# A nanobody against an F5/8 type C domain-containing protein

The target was an F5/8 type C domain-containing protein from Gammaproteobacteria, or possibly one domain of it. The site combined a stretch of β-strands with neighbouring loops, and the binder was a nanobody (VHH) of 116 residues.

Target sequence: MIAFVIATTGQSHAGEVSIEAANFRNTGAEQWSVNTTLKHADTGWDHYADNWRIVDENGKVIGERVLQHPHVDEQPFTRSLSVNIPTSITTVFIEAHDKKHGWTSRRLKVDLNMAKDGRLTVRP

Starting nanobody: QLQLVESGGGLVQAGGSMRLSCAASGSFSLADSGWHRQAPGKQRELVAAIDGGETHYDDSVKGRFTISRDNTKNTVYLQMNSLKVEDTAVYYCARDVYSPYGEDYWGQGTQVTVSS

Computed backbone of the complex, before any changes:
């Protein structure tokens, strides 16, 4: 019986978007260019990664990047967002969304204080 | 600089028609273009997309809306027929620039209001 608890341990990651990396580049005082690399088994318009976003520690959305089409063959893929992040915010999270599973249960934590020369790359 | 300018919105009676236009300034291509909408209190949603000559529509607008493009004018259109009150929203055109790191560009939005 305990062996079938596997279904509950696997469900949080099954079919969700994988956030492979994020690159943050400061382009101004509070302005950042963010390149987020995602991986997902997109199958078409009925099931694809359709969004990723940057949230603060309270879950408030700082920026949102709509993904315009499915990436069936382009996997992993990277898309960028220009975003304003107030200097008072030092920790943000990246979340991704797909049409079937919603927002990812796992988030990519980003500590902006770790940037060197206005640049930071984060991996899970 | 890439700028996207929507036009054609306004007030229309239910059952009516309206055509939205999205013109790009400069020499950029609109190959990966879409129309999105956002009603008050709702999340922005994809309405229609045109990608490499193929079109896609949200189920709520299929058969009523037609996305098209004119490459000579670098302009994308959304023809909206049989409009319903629930089509009331701000409509945005959006585009990814060609590149693995494509940055998205959005127009300012145009209000479409469908009265009963």

The target's strands contributed N35, R65, V66 and T78 through S82 to the site, and its loops contributed W45, Y48, Q68 and H69. Numbering ran sequentially along each chain, not by an antibody scheme. All structures and binding outcomes here were predictions, with no experimental measurements behind them. Each mutant was compared with the template, meaning the best design up to that point.

## CDR3 and the target's strands

Versus the starting template, the G102P mutant was probably the stronger binder. In CDR3, glycine had made backbone hydrogen bonds to target R65 and S80. Proline kept them and added packing against target R79, while binder E103 came to rest on target S80. Binder H36 lost its hydrogen bond to target Q68, and binder D96 its salt bridge to target R79. Proline restricts the backbone, so it may have held the loop in a suitable shape. G102P was carried forward.

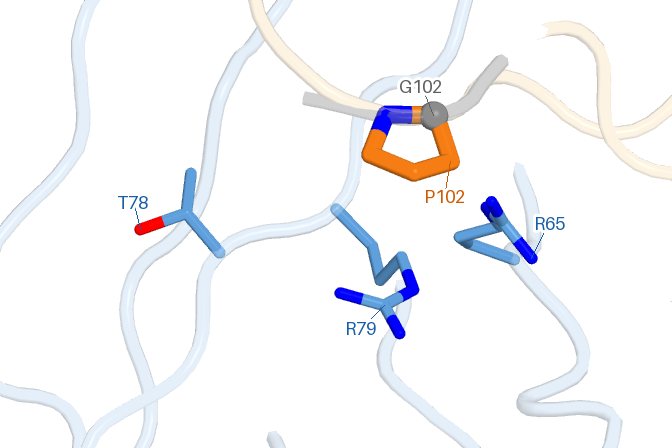
G102P, with the old side chain in gray, the new one in orange, and target R65, T78 and R79 in blue. These views use one predicted model apiece and draw its polar contacts as dashes; some don't hold up in repeat predictions, and the text doesn't count them.

With Y101L/E103R, recognition of the target was predicted to deteriorate sharply. In the template's CDR3, Y101 lay against target N35 and T78, while E103 touched target S80 and hydrogen-bonded to S82. The mutant could not be placed reliably. Losing the aromatic ring or adding positive charge near an arginine-bearing surface could have been responsible, but the pair did not separate these causes.

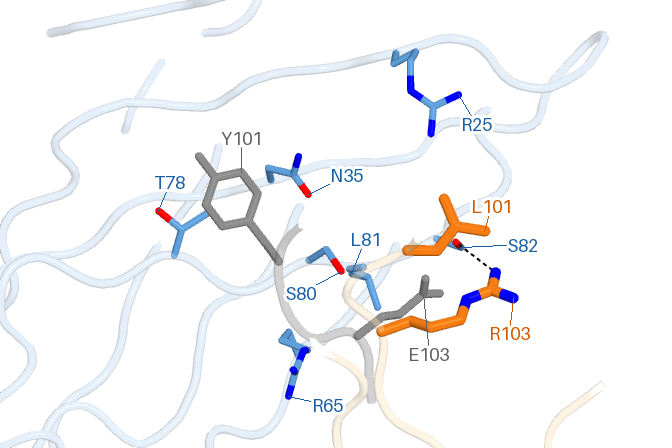
Y101L/E103R, with target residues including N35, T78, S80 and S82.

For D96R, the computed outcome against the template was strongly negative for binding. This CDR3 aspartate had formed a salt bridge with target R65. No dependable model of the mutant complex emerged, but a long, positive side chain facing that arginine plausibly brought repulsion and crowding.

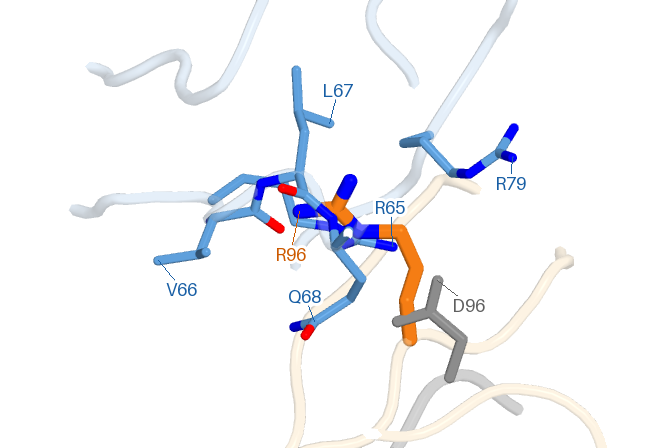
D96R laid onto the template's pose, with target R65, V66, L67, Q68 and R79.

## CDR2, the target's loops and the CDR3 tyrosine

With D51F, binding was likely to be better than the template's. The CDR2 aspartate had touched only target H69, whereas phenylalanine reached both W45 and H69. Binder H36 regained its hydrogen bond to target Q68, and binder A49 lost contact with target W45. A flat, nonpolar ring probably suited these aromatic neighbours better than a carboxylate did. The template now carried D51F/G102P.

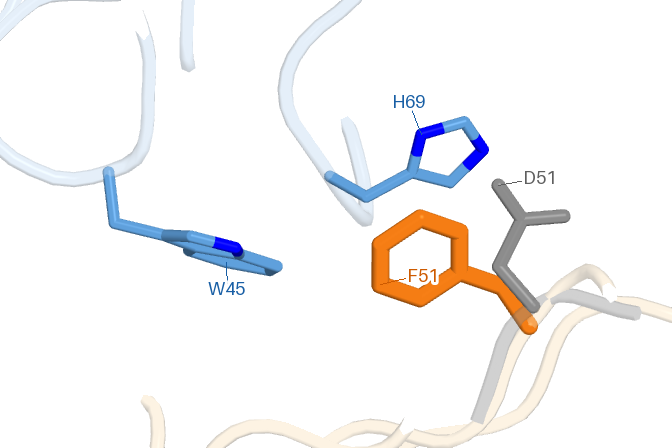
D51F beside target W45 and H69.

H56V lowered the predicted affinity greatly. The CDR2 histidine had rested on target W45, and with valine there was no trustworthy binding arrangement. A short, branched side chain presumably could not replace the contact between rings.

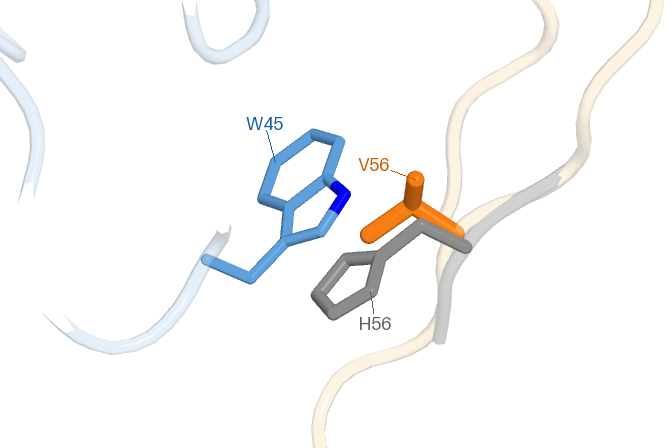
H56V superimposed on the template's pose, with target W45.

Y101G was flagged as probably looser than the template. Glycine gave up the CDR3 tyrosine's packing on target N35 and T78 and held no stable contact of its own. Binder D32 also lost a hydrogen bond to target H69, and binder F51 left target W45. Renewed contacts of binder A49 with target W45 and binder D96 with target R79 apparently did not make up for this.

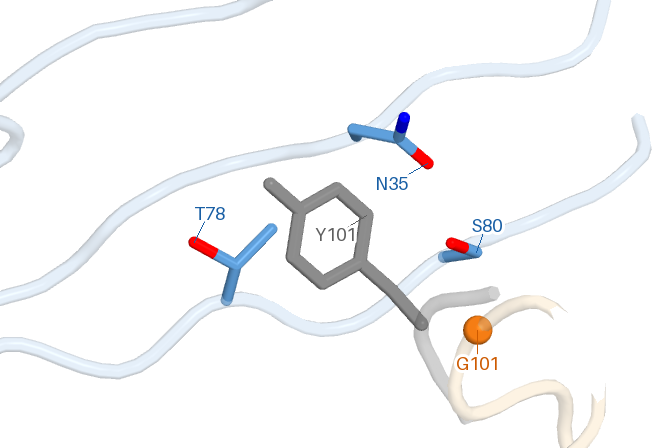
Y101G with target N35, T78 and S80.

Versus the template, the F51R mutant was probably the weaker binder. Arginine touched and hydrogen-bonded to target H69 but missed W45. Binder D32 lost its hold on target H69, and binder D96 exchanged its salt bridge to target R65 for a hydrogen bond to that histidine. The arginine's new bond thus seemed to come at the expense of existing interactions.

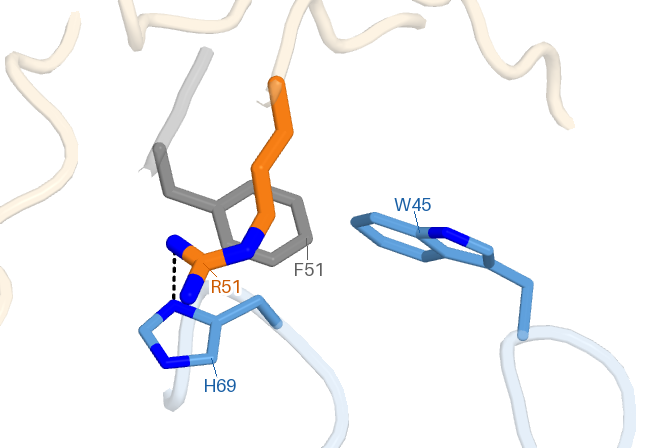
F51R near target W45 and H69.

With F51I, recognition was expected to deteriorate. Isoleucine contacted target W45 and H69 just as phenylalanine had, so the contacts did not explain the result. Ring shape may have mattered beyond hydrophobicity alone.

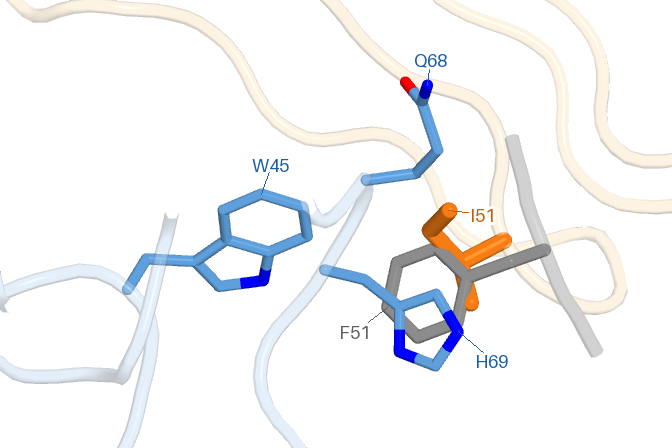
F51I with target W45, Q68 and H69.

## The CDRs across strands and loops

For D32L/P102G, the computed outcome was negative for binding. In CDR1, leucine stayed against target H69 but could not make the aspartate's hydrogen bond to it. In CDR3, glycine lost the packing on target R79 and only grazed R65 and S80. Binder F51 also came away from target W45 and H69, although binder D96 and D104 picked up target Q68. Neither mutation could be blamed alone.

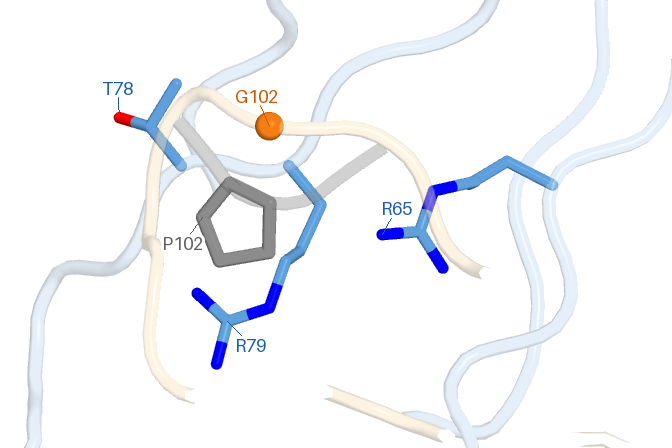
The P102G mutation of D32L/P102G, with target R65, T78 and R79.

With F51S/P102G, binding was likely to be far poorer. Serine lost target W45 and scarcely reached H69. Glycine kept the backbone hydrogen bonds to target R65 and S80 but gave up the packing on R79. The pair removed nonpolar surface from both CDR2 and CDR3, which may explain the size of the drop.

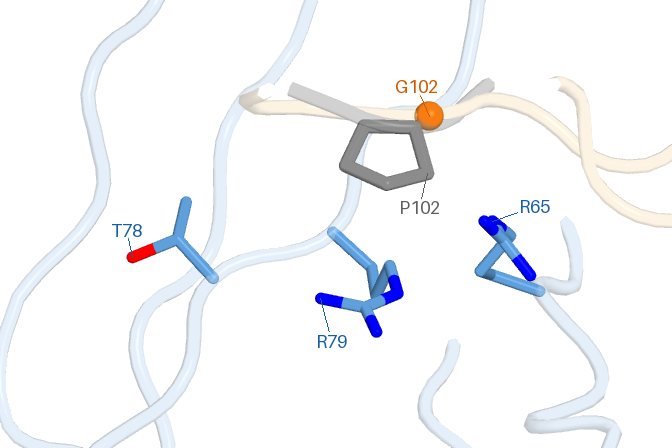
The P102G mutation of F51S/P102G, with target R65, T78 and R79.

E103Q/D104E, in CDR3, lowered the modelled affinity. Glutamine remained on target S80 but lost the hydrogen bond to S82. The longer acid at position 104 kept its packing and salt bridge with target R65, and added contact with V66 and a hydrogen bond to Q68. Conservative mutations and extra contacts were therefore no guarantee of improvement, though the individual effects remained unresolved.

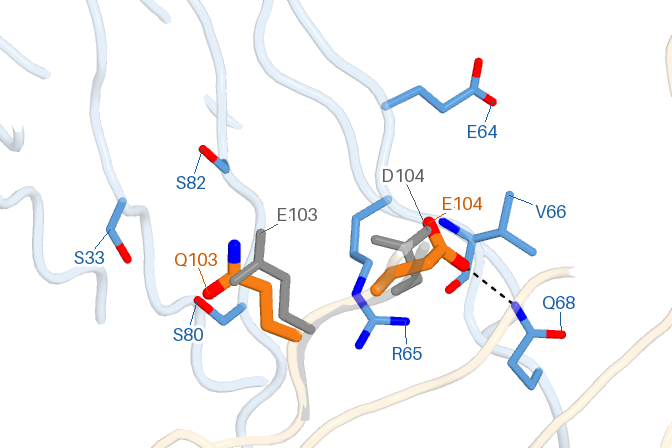
E103Q/D104E, with target residues including R65, V66, Q68, S80 and S82.

H56Y came out as probably much looser than the template. Histidine had packed against target W45, whereas the tyrosine mutant had no convincing placement. Since valine had also fared badly, this position appeared to need something particular to histidine, perhaps its compact, polar ring.

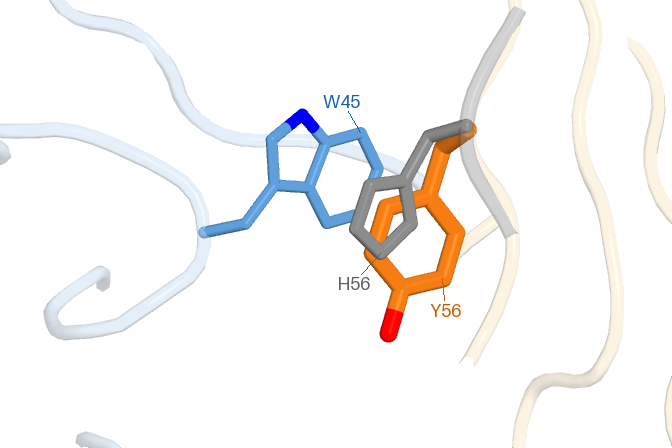
H56Y laid onto the template's pose, with target W45.

Versus the template, the F51A mutant was probably the weaker binder. Alanine still touched target H69 but no longer reached W45. A methyl group presumably covered too little of these loop residues.

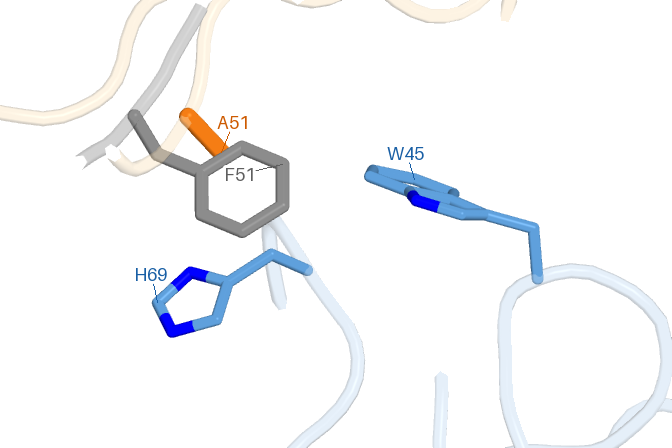
F51A beside target W45 and H69.

With F51Y/D96S, recognition was predicted to deteriorate. Tyrosine kept target H69 but lost W45, while serine gave up the salt bridge to target R65 and found no lasting partner. Binder E103 and D104 gained hydrogen bonds to the target's S82 backbone and to Q68, respectively. The cost could have come from the added hydroxyl on the ring, the missing charge, or both.

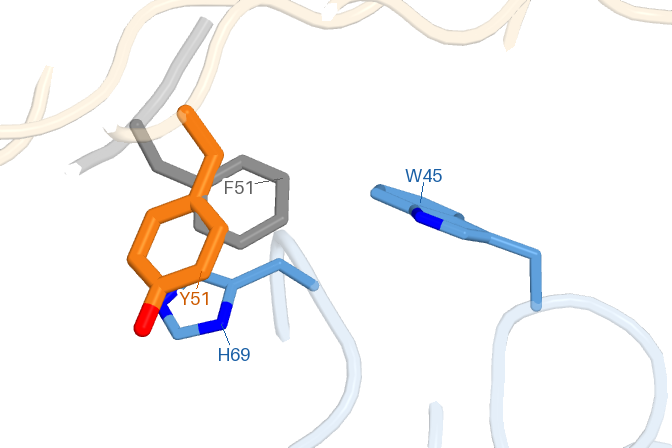
The F51Y mutation of F51Y/D96S, with target W45 and H69.

## CDR1 and the length of CDR3

For D32P/V97D, the computed outcome against the template was positive for binding. Proline in CDR1 stayed against target H69 without the aspartate's hydrogen bond, and CDR3 position 97 had no persistent target contact before or after. Elsewhere, binder D96 regained its salt bridge to target R79, binder Y101 gained a backbone hydrogen bond to target S80, and binder A49 replaced F51 on target W45. Binder H36 lost its bond to target Q68. The benefit may have been indirect, through loop shape, and could not be assigned to either mutation. Both joined the template.

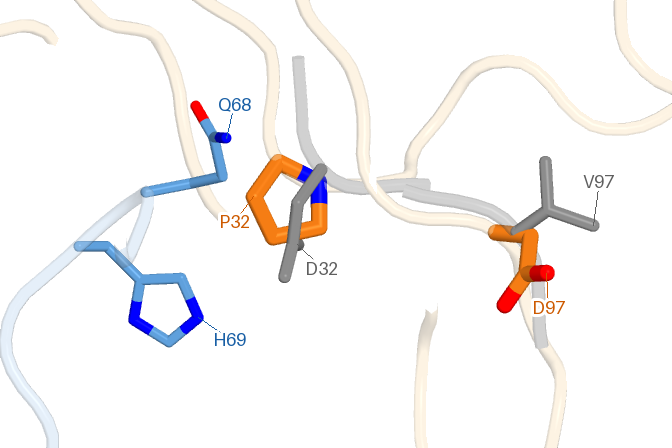
D32P/V97D with target Q68 and H69.

With Y101H/P102V, binding was likely to be far poorer than the new template's. Histidine kept the backbone hydrogen bond to target S80 but lost the packing on N35 and T78. Valine reproduced proline's contacts, while binder E103 lost its bond to the backbone of target S82. The lost tyrosine packing echoed Y101G, although a less constrained backbone at 102 could also have contributed.

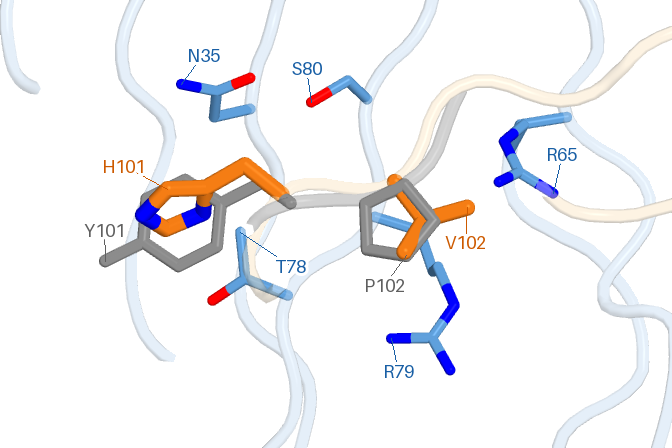
Y101H/P102V with target N35, R65, T78, R79 and S80.

D96L lowered the predicted affinity greatly. The salt bridges to target R65 and R79 vanished, leucine settled on target Q68 and H69, and the nanobody shifted. Binder D97 found hydrogen bonds to target H69 and H71, but binder F51 left target H69 and binder Y101 left target N35 and T78. The aspartate therefore seemed to help position the whole binder.

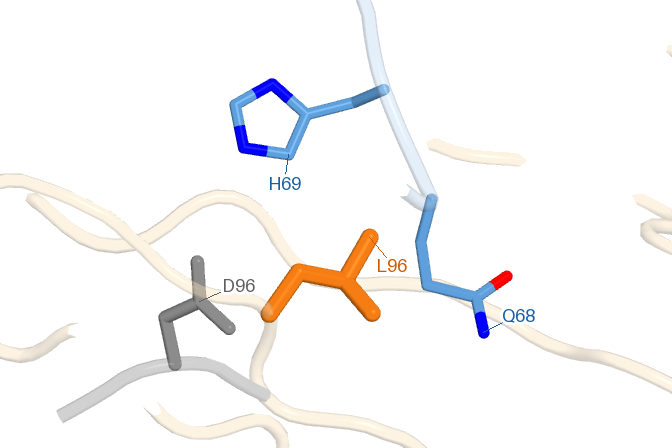
D96L, with the template laid onto the mutant's pose, beside target Q68 and H69.

## The interface as a whole

The best design overall was D32P/D51F/V97D/G102P. It was predicted to bind far better than the starting nanobody, with moderate confidence in the modelled interface.

Final nanobody: QLQLVESGGGLVQAGGSMRLSCAASGSFSLAPSGWHRQAPGKQRELVAAIFGGETHYDDSVKGRFTISRDNTKNTVYLQMNSLKVEDTAVYYCARDDYSPYPEDYWGQGTQVTVSS

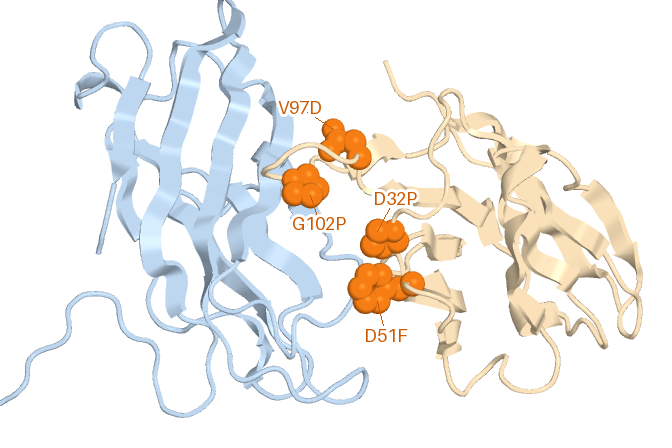
The final complex, with the target in pale blue, the binder in pale orange, and side chains that differ from the start as orange spheres.

Along the target's strands, the predictions favored an acidic CDR3 with well-placed rings. Binder D96 paired with target R65 and R79, and the large aromatic Y101 covered target N35 and T78. Binder P102 combined backbone hydrogen bonds with packing on target R79. The binder's acids E103 and D104 engaged target S82 and R65, respectively, although neither was mutated alone.

At the target's loops, the predictions favored phenylalanine at binder position 51, against target H69, and histidine at 56, against target W45. Binder L46 and A49 added packing on that tryptophan, and framework W106 lay on target V66 in the strands. Binder P32 and D97 were supported only as a pair.

The predictions argued against a positive or hydrophobic residue at 96, valine or tyrosine at 56, a smaller side chain at 101, and a small, aliphatic or charged one at 51. New contacts elsewhere generally did not compensate for giving up the favored side chains.